Biochemist: Which surface does this 80-residue minibinder cover? Its target is a Knr4/Smi1-like domain-containing protein from Actinomycetes.

Target: MTGYWETIAGWFAVHAPPCQEQLVASRGAEPSAVDALEVTVGETLPDDVRAHFLRHGGTGGVAFFEYSGLSVEGAARRWRGLGNLLAQGVFDGFVPRELAGDERVLSVWWSPGWLPFAQDGGGNLYCVDLDPPRAGARGQVIAWEVHGGPTRPLAPSFEEYLRHYRDELSSGRWVYDAYSGIFDRVGAGTSPQVLSDE

Starting binder: NRRFDQFRDSFAEEVDFAADRFPESDRPFFDEMLKEFERNFDEIIEKNPGDDDKILEELNSLYWKSLFDLWELYRDLRRR

Modelled complex:
């Protein structure tokens, strides 16, 4: 994972200086704070997820596209908050809209098995799935959309998600807007050789 | 009360995080949302004197309702 962040940092330095500043300023959580997070969620973390929080989860703030990484404390707060809403019945009758029948992710609006690790500021999350159905992989990365519920898996592990992120940034297909903090994929509806958005 | 203030401090942090992703000209939308939260926060405390459990229950509901409103504002501003 260290080599992936080195490549991502190189891309940030050229294309997204604010994200580079956040990455350089980031600090890891204490091992005892990560241990406390495991107690809070009732699950041990996969080694790659634990390593992430030990590297960046003291401060949070590292960019995963337009999502901002959570500190250990921020992850726990968001997890408890969504758990409280679930227990209060706020999600009663909500049906996931982004799964398309994918059996790798539990078909509920929120699960205590999902650990948030990044947020976009609009209520959407990236989560690590610590308790998937049999068809899923423990440690798989999903998104959670405030108006759509959980998504199909984005990657089979946090490390594979980070590898994908590195490869996507390195592809030359992404532009960062410093004013909005949004990452736009160039030519999402067109070929990179045809710049129809011009 | 420290437990009450945690709701206010947490919501203010969420508002600042969201507002920082938009131009300064959008700041008044977020400022108004924070002012509304603070008015409701104070009202809950005032109407339940000495009933800390009731206050915490209502502040939790206010906090999450306010977060959903903030996230809706965020999405509305993105669509412009």
């Amino acid at each position: 994972m260290t080599g992936y962040w080195e490549t991502i940092a190189g891309w940030f330095a050229v294309h997204a200086p604010p994200c580079q500043e956040q990455l350089v300023a980031s600090r890891g959580a204490e091992p005892s704070a990560v241990d406390a997070l495991e107690v809070t969620v009732g699950e041990t973390l996969p080694d790659d997820v634990r390593a992430h929080f030990l590297r960046h989860g003291g401060t949070g703030g590292v960019a995963f596209f337009e999502y901002s990484g959570l500190s250990v404390e921020g992850a726990a707060r968001r997890w408890r908050g969504l758990g409280n809403l679930l227990a209060q019945g706020v999600f009663d009758g909500f049906v996931p809209r982004e799964l398309a029948g994918d059996e790798r992710v539990l078909s509920v609006w929120w699960s205590p098995g999902w650990l948030p690790f990044a947020q976009d500021g609009g209520g959407n999350l990236y989560c690590v799935d610590l308790d998937p159905p049999r068809a899923g992989a423990r440690g798989q990365v999903i998104a959670w959309e405030v108006h759509g519920g959980p998504t199909r898996p984005l990657a089979p592990s946090f490390e594979e998600y980070l590898r994908h992120y590195r490869d996507e940034l390195s592809s030359g297909r992404w532009v960062y807007d410093a004013y909005s903090g949004i990452f736009d994929r160039v030519g999402a509806g067109t070929s990179p050789q045809v710049l129809s958005d011009e | 009360n420290r437990r009450f203030d945690q709701f206010r401090d947490s919501f203010a942090e969420e508002v600042d995080f969201a507002a920082d992703r938009f131009p300064e000209s959008d700041r008044p939308f977020f400022d108004e949302m924070l002012k509304e939260f603070e008015r409701n926060f104070d009202e809950i405390i005032e109407k339940n004197p000495g009933d800390d459990d009731k206050i915490l229950e209502e502040l939790n509901s206010l906090y999450w309702k306010s977060l959903f409103d903030l996230w809706e504002l965020y999405r509305d501003l993105r669509r412009r």

Structural biologist: It covers the target's basic pair Arg77 and Arg78, a glycine-rich turn after Asp120, and hydrophobic spots at Leu85, Val146 and Ile182. The binder's first helix faces the arginines, and its third lies across the turn. All structures and binding outcomes here are computed estimates, not measurements.

Biochemist: Where does a variant with Phe68Met and Arg75Tyr stand relative to the start?

Structural biologist: About level in predicted binding, so the start remains the parent, the design we build on. In the third helix, Phe68 rests against target Val146 and Arg75 hydrogen-bonds to target His147. The variant's placement is uncertain, so contacts cannot explain the tie.

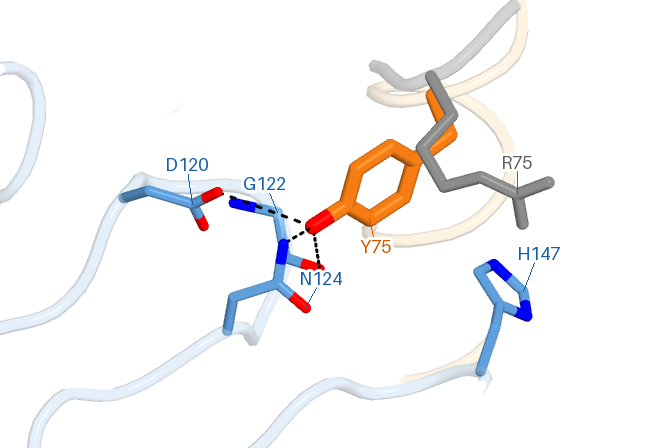
Arg75Tyr near target Asp120, Asn124 and His147, with the old side chain gray, the new one orange and target residues blue. These views use one predicted model apiece and draw its polar contacts as dashes; the text goes by what most predictions agree on, which may be fewer bonds.

Biochemist: Do Glu57Lys and Phe68Leu improve, impair or maintain binding?

Structural biologist: They are predicted to improve it greatly, and this becomes the parent. Position 57, in the third helix, has no lasting target contact with either charge. Leu68 only grazes target Val146 and His147, but binder Trp64 now reaches Val146, and binder Arg78 gains hydrogen bonds to the target backbone at Glu66 and Asp120. Binder Phe17 and Tyr74 lose some packing. The smaller leucine may let the helix settle differently, though either replacement could be responsible.

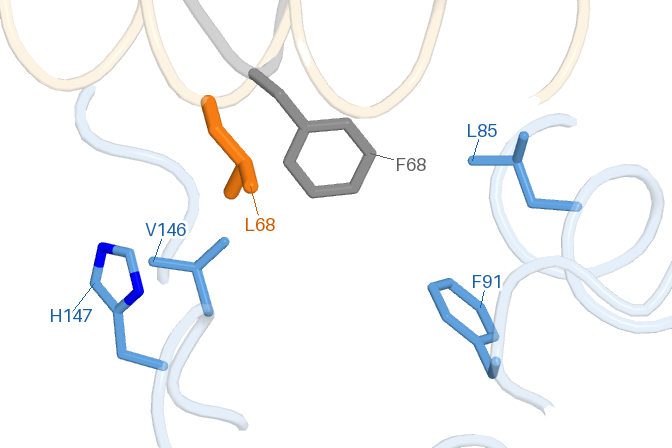
Phe68Leu near target Leu85, Phe91, Val146 and His147.

Biochemist: Are Glu13Leu, Glu14Tyr and Asn60Gln likely to strengthen binding?

Structural biologist: No, they are expected to weaken it sharply. The parent's first-helix glutamates both form salt bridges with target Arg77, and Glu14 also pairs with target Arg78, while Asn60 meets target Gln88. The variant has no reliable placement, but removing two acids opposite a basic patch is a plausible cause.

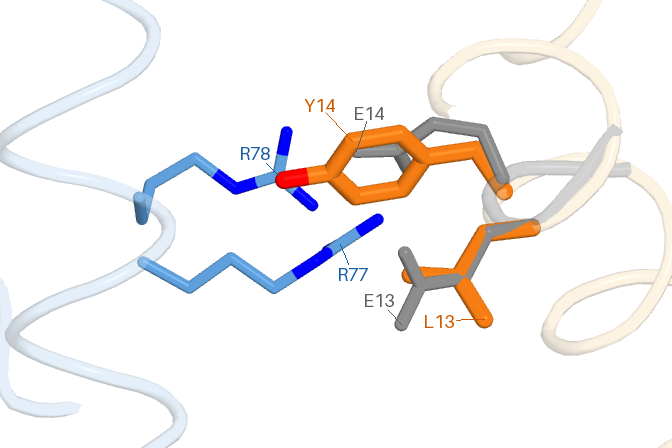
Glu13Leu and Glu14Tyr, overlaid on the parent's pose, beside target Arg77 and Arg78.

Biochemist: With Glu14Lys and Leu68Phe, would the complex be more or less stable?

Structural biologist: Much less stable, by prediction. Lysine puts a positive charge where Glu14 pairs with two target arginines, and phenylalanine restores the bulk near target Val146. Repulsion is a reasonable inference, although the new arrangement is unresolved.

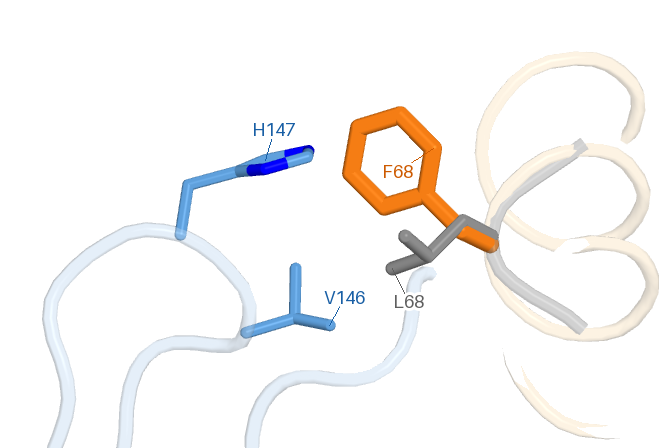
Leu68Phe, overlaid on the parent's pose, beside target Val146 and His147.

Biochemist: Where does the round with Phe17Tyr and Tyr74Lys land?

Structural biologist: Far behind the parent in computed binding. Phe17, in the first helix, has no consistent partner in this parent, while Tyr74, in the third, lies on target Gly121. A ring may cover exposed glycine backbone better than lysine does, but there is no dependable model of the variant to show it.

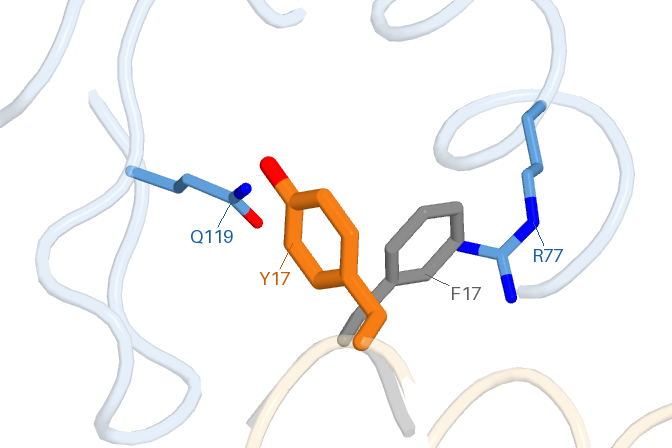
Phe17Tyr, overlaid on the parent's pose, near target Arg77 and Gln119.

Biochemist: What is your estimate for Trp71Tyr with Arg80Met?

Structural biologist: Predicted binding is badly impaired. Tyr71 keeps the tryptophan's contacts with target Gly122, Gly123 and Val146, adds Gly121, and hydrogen-bonds to target Arg78. At the binder's tail, Met80 gives up a faint contact with target Tyr179. These contacts do not explain so large a drop.

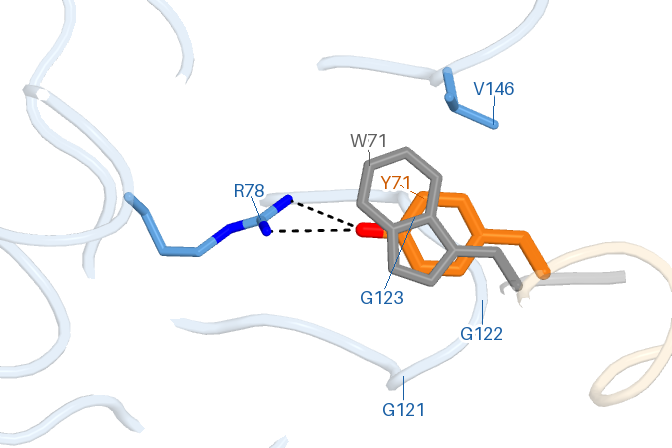
Trp71Tyr with target Arg78, Gly121 to Gly123, and Val146.

Biochemist: Would Glu14Arg, Leu68Gln and Arg80Leu strengthen binding?

Structural biologist: No, the prediction is far weaker binding, with uncertain geometry. Arg14 would face the target's arginines in place of their acidic partner, Gln68 brings a polar group toward target Val146, and Leu80 replaces a residue that skims target Tyr179. The charge reversal is a natural suspect.

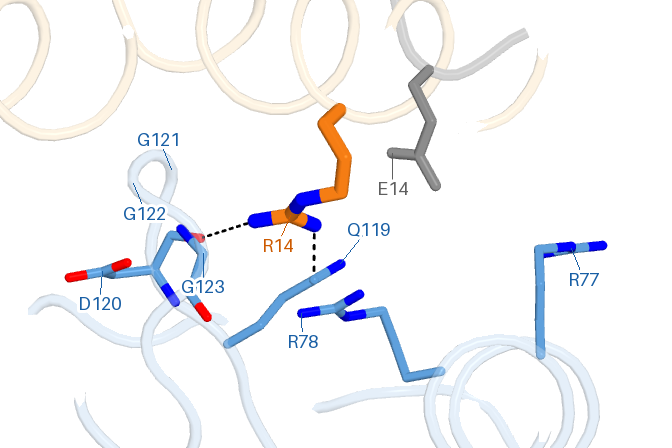
Glu14Arg near target Arg77, Arg78 and Gln119.

Biochemist: If Glu24Pro, Trp64Phe and Arg75Lys go in, how stable is the complex?

Structural biologist: Much less stable in the calculation, which cannot settle on a placement. Glu24, in the second helix, has no regular target partner, and Arg75 hydrogen-bonds to the backbone of target Gly122. Trp64 nestles among target Leu85, Val90, Phe91 and Val146, a hydrophobic patch that a smaller ring may fill less well.

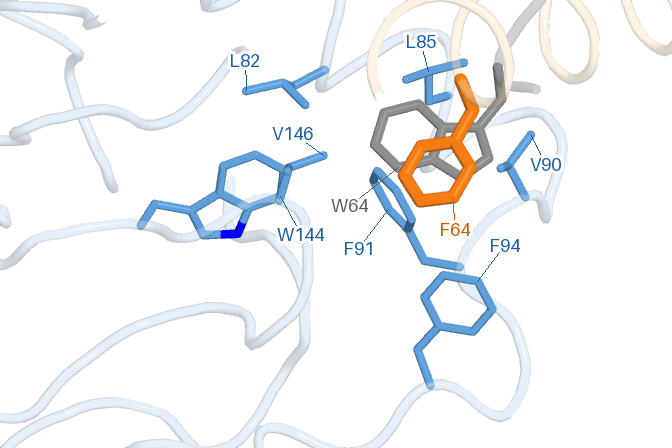
Trp64Phe among target Leu85, Val90, Phe91 and Val146.

Biochemist: How does Trp64Lys with Arg75Thr compare with the parent?

Structural biologist: It is predicted to fall far behind. Lysine would put a charge into that hydrophobic patch, and threonine is probably too short for the arginine's bond to target Gly122. I infer both from the parent, since the variant's fit is unclear.

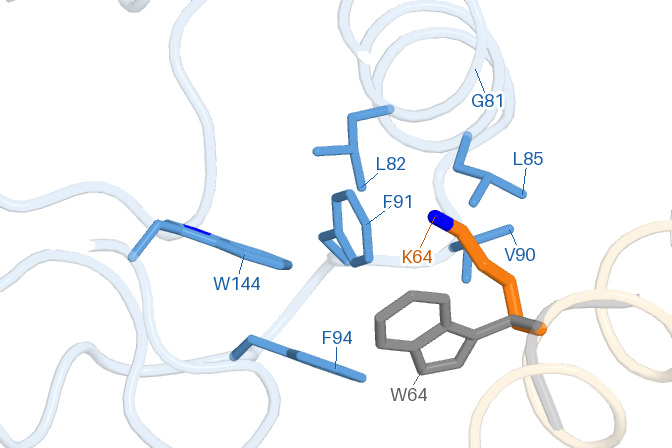
Trp64Lys, overlaid on the parent's pose, among target Leu85, Val90, Phe91 and Trp144.

Biochemist: Do Glu13Pro and Arg80Ser help, hurt or change nothing?

Structural biologist: They hurt modelled binding. Pro13 still touches target Arg77 but loses the salt bridge, and Ser80 no longer brushes target Tyr179. Binder Gln6 and Phe17 gain contacts, yet Trp64 loses target Val146 and binder Arg78 loses target Glu66. Proline may distort the first helix and shift the whole fit.

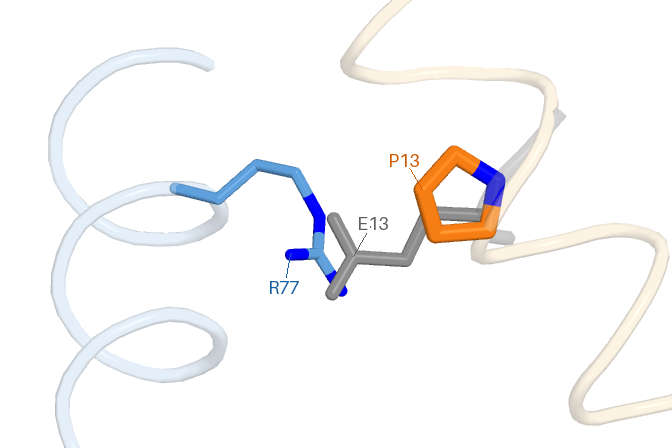
Glu13Pro beside target Arg77, with the parent overlaid on the new pose.

Biochemist: Are Glu72Asp and Leu77Tyr likely to tighten binding?

Structural biologist: Yes, that is the prediction, and both third-helix replacements carry forward. Asp72 lightly touches target His147, where Glu72 holds no lasting contact, and position 77 stays unengaged. Elsewhere, binder Arg21 gains hydrogen bonds to the backbone of target Tyr179 and Ser180, so the benefit may be indirect.

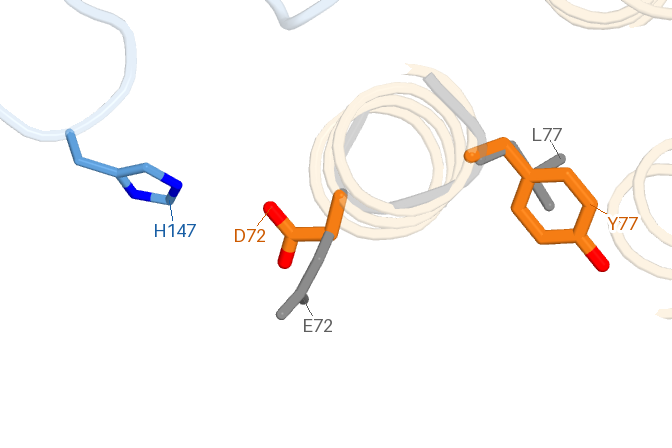
Glu72Asp and Leu77Tyr, shown with target His147.

Biochemist: Would Phe22Leu, Leu67Met and Arg75Lys make the complex more or less stable?

Structural biologist: Far less stable, as modelled. Loop position 22 and third-helix position 67 engage the target neither before nor after. Lys75 stays against target Gly122 and adds a salt bridge to Asp120, but binder Arg21 loses its new backbone bonds. That loss may contribute, and an extra salt bridge evidently guarantees nothing.

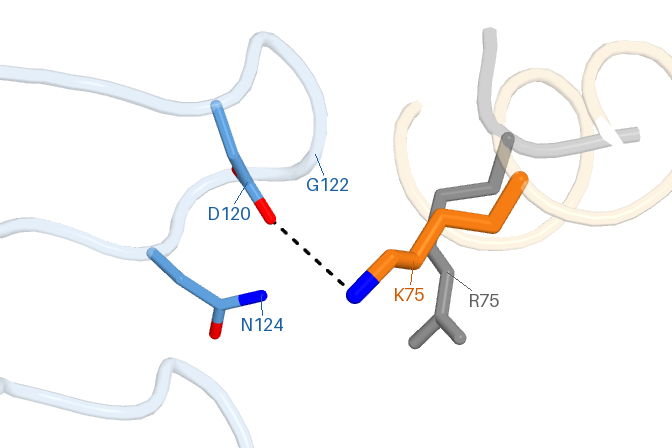
Arg75Lys with target Asp120, Gly122 and Asn124.

Biochemist: Where do Glu14Tyr, Tyr74Lys and Arg80Met leave us?

Structural biologist: Far behind in predicted binding, with no trustworthy placement. The replacements remove the acid that pairs with the target's arginines, the ring on target Gly121, and an arginine now hydrogen-bonded to target Tyr179. Any of these could matter.

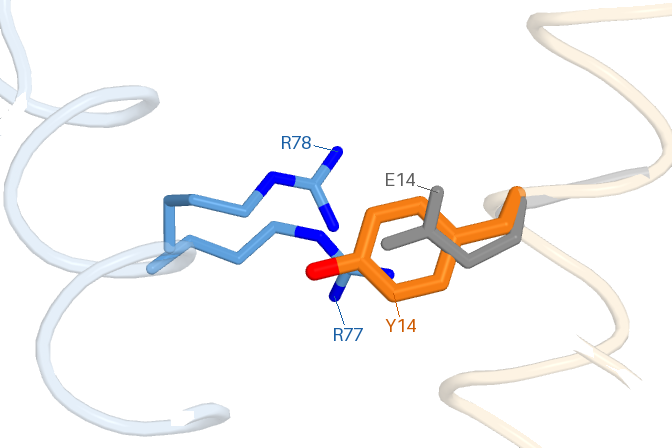
Glu14Tyr, overlaid on the parent's pose, beside target Arg77 and Arg78.

Biochemist: What do you expect from a round with Arg21Thr, Leu68Val and Arg78Thr?

Structural biologist: Binding is expected to suffer. Thr21 loses the backbone bonds to target Tyr179 and Ser180. Binder Arg78 bonds to the target backbone at Glu66, Asp120, Ser180 and Gly181, whereas Thr78 merely brushes Ser180 and Ile182. Val68 keeps the leucine's light contacts. Threonine probably lacks the reach that lets arginine donate hydrogen bonds to these carbonyls.

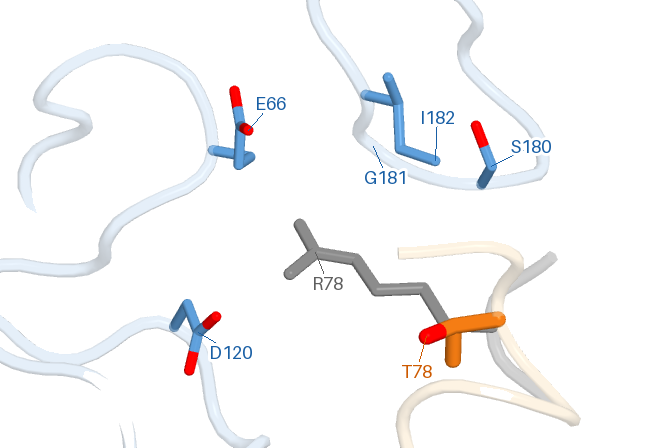
Binder Arg78Thr with target Glu66, Asp120, Ser180 and Ile182.

Biochemist: Are Ser10Asp, Trp71Asp and Arg75Lys likely to strengthen binding?

Structural biologist: Yes, computed binding improves, making this the parent. Asp10, like the serine, only skims target Arg77, though its charge may suit that patch. Asp71 keeps target Gly122 and Val146, adds His147 and hydrogen-bonds to Asn124, despite the nearby negative charge of Asp120. Lys75 leaves target Gly122 and grazes Asn124. Binder Glu14 gains a bond to target Gln119 and Phe17 meets target Ser68, while binder Arg21 and Arg78 lose some backbone bonds. The interface seems to resettle, and no single replacement can take the credit.

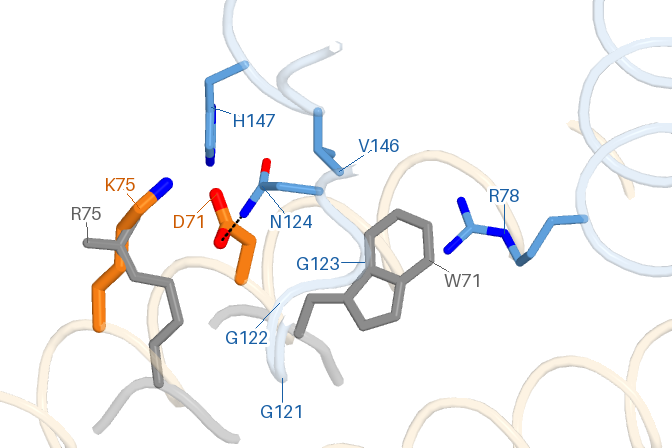
Trp71Asp and Arg75Lys with target Gly122, Asn124, Val146 and His147.

Biochemist: How would Glu14Lys, Asp71Tyr and Arg78Ala affect the complex's stability?

Structural biologist: Its predicted stability falls steeply. The variant cannot be placed reliably, but it reverses the charge facing the target's arginines, replaces the acid bonded to target Asn124, and removes the side chain that now forms a salt bridge with target Glu66.

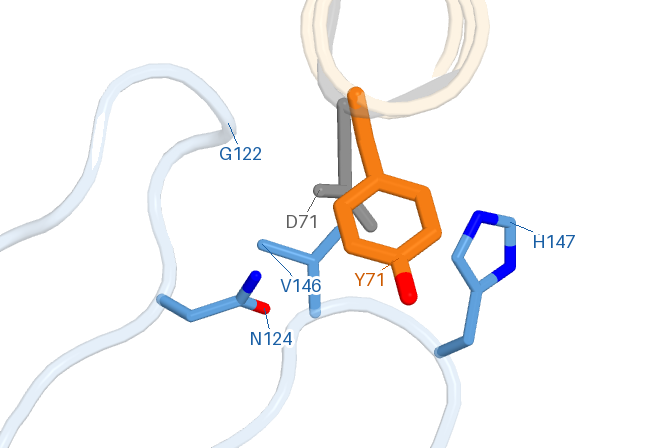
Asp71Tyr near target Gly122, Asn124, Val146 and His147.

Biochemist: Where does the variant with Arg21Leu, Leu68Asn and Lys75Ser stand?

Structural biologist: Far behind the parent by computation, and its geometry is doubtful. Arg21 now hydrogen-bonds to target Ser68 and the backbone of Glu66 and Gln119, which a leucine side chain cannot do. Binder Leu68 now sits against target Val146 and His147, where asparagine may fit poorly. Lys75 has little contact to lose.

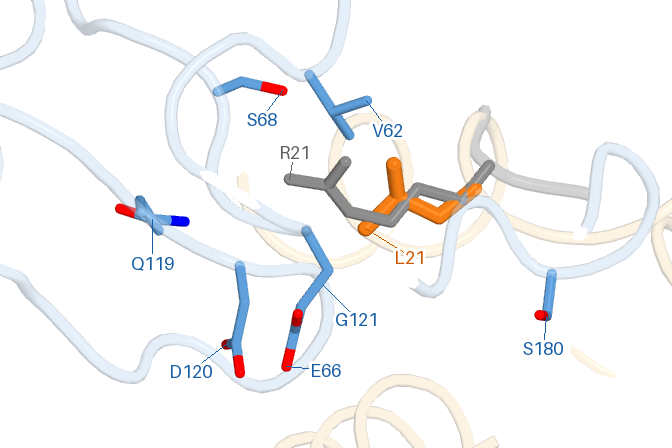
Arg21Leu, overlaid on the parent's pose, near target Glu66, Ser68 and Gln119.

Biochemist: Do Gln6His and Asp71Ser improve, impair or maintain binding?

Structural biologist: They are predicted to impair it. Position 6, in the first helix, remains without a firm partner. Ser71 bonds to the backbone of target Gly122 but loses Asn124 and His147. Binder Leu56 picks up target Gln88, while Glu14 loses its salt bridge to target Arg77. Those losses may outweigh the gains.

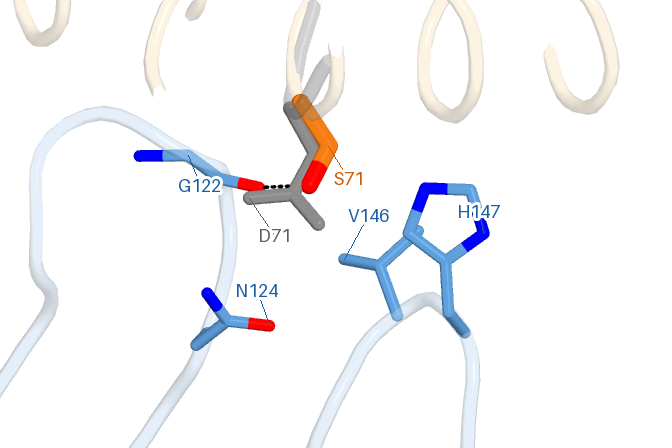
Asp71Ser with target Gly122, Asn124, Val146 and His147.

Biochemist: Which design comes out best overall?

Structural biologist: The one carrying Ser10Asp, Glu57Lys, Phe68Leu, Trp71Asp, Glu72Asp, Arg75Lys and Leu77Tyr. Its interface is modelled with confidence, and its predicted binding is far better than the start's.

Its sequence is: NRRFDQFRDDFAEEVDFAADRFPESDRPFFDEMLKEFERNFDEIIEKNPGDDDKILKELNSLYWKSLLDLDDLYKDYRRR

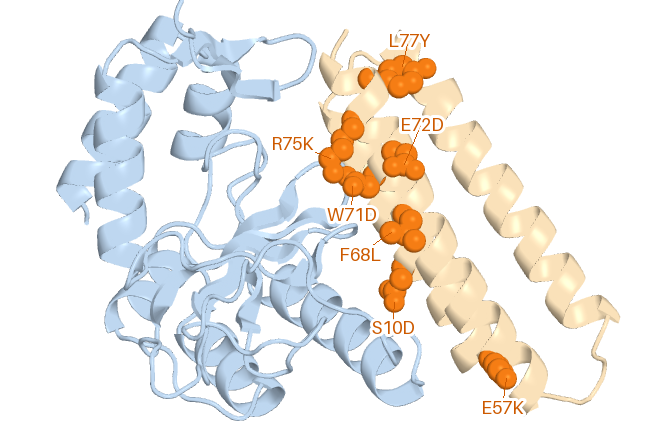
The final complex, with the target pale blue, the binder pale orange and side chains that differ from the start as orange spheres.

Biochemist: So what does this target want from a binder?

Structural biologist: Every round combines replacements, so individual preferences are inferences. On the first helix, the predictions favor glutamates at 13 and 14 facing target Arg77 and Arg78, phenylalanine at 17 against target Ser68 and Leu70, and a long hydrogen-bond donor, arginine, at 21.

On the third helix, they favor tryptophan at 64 in the hydrophobic patch around target Leu85 and Phe91, leucine at 68 against target Val146, tyrosine at 74 over the glycine turn, and arginine at 78 reaching target Glu66. Short acids at 71 and 72 suit target Asn124 and His147 in the final design, although tryptophan also serves at 71. Lysine at 75 appears in both a gain and losses, so it offers no rule.

The predictions argue against a positive or aromatic residue at 14, proline at 13, a smaller or charged residue at 64, polar amides at 68, tyrosine or serine at 71, lysine at 74, and shortening the arginines at 21 and 78.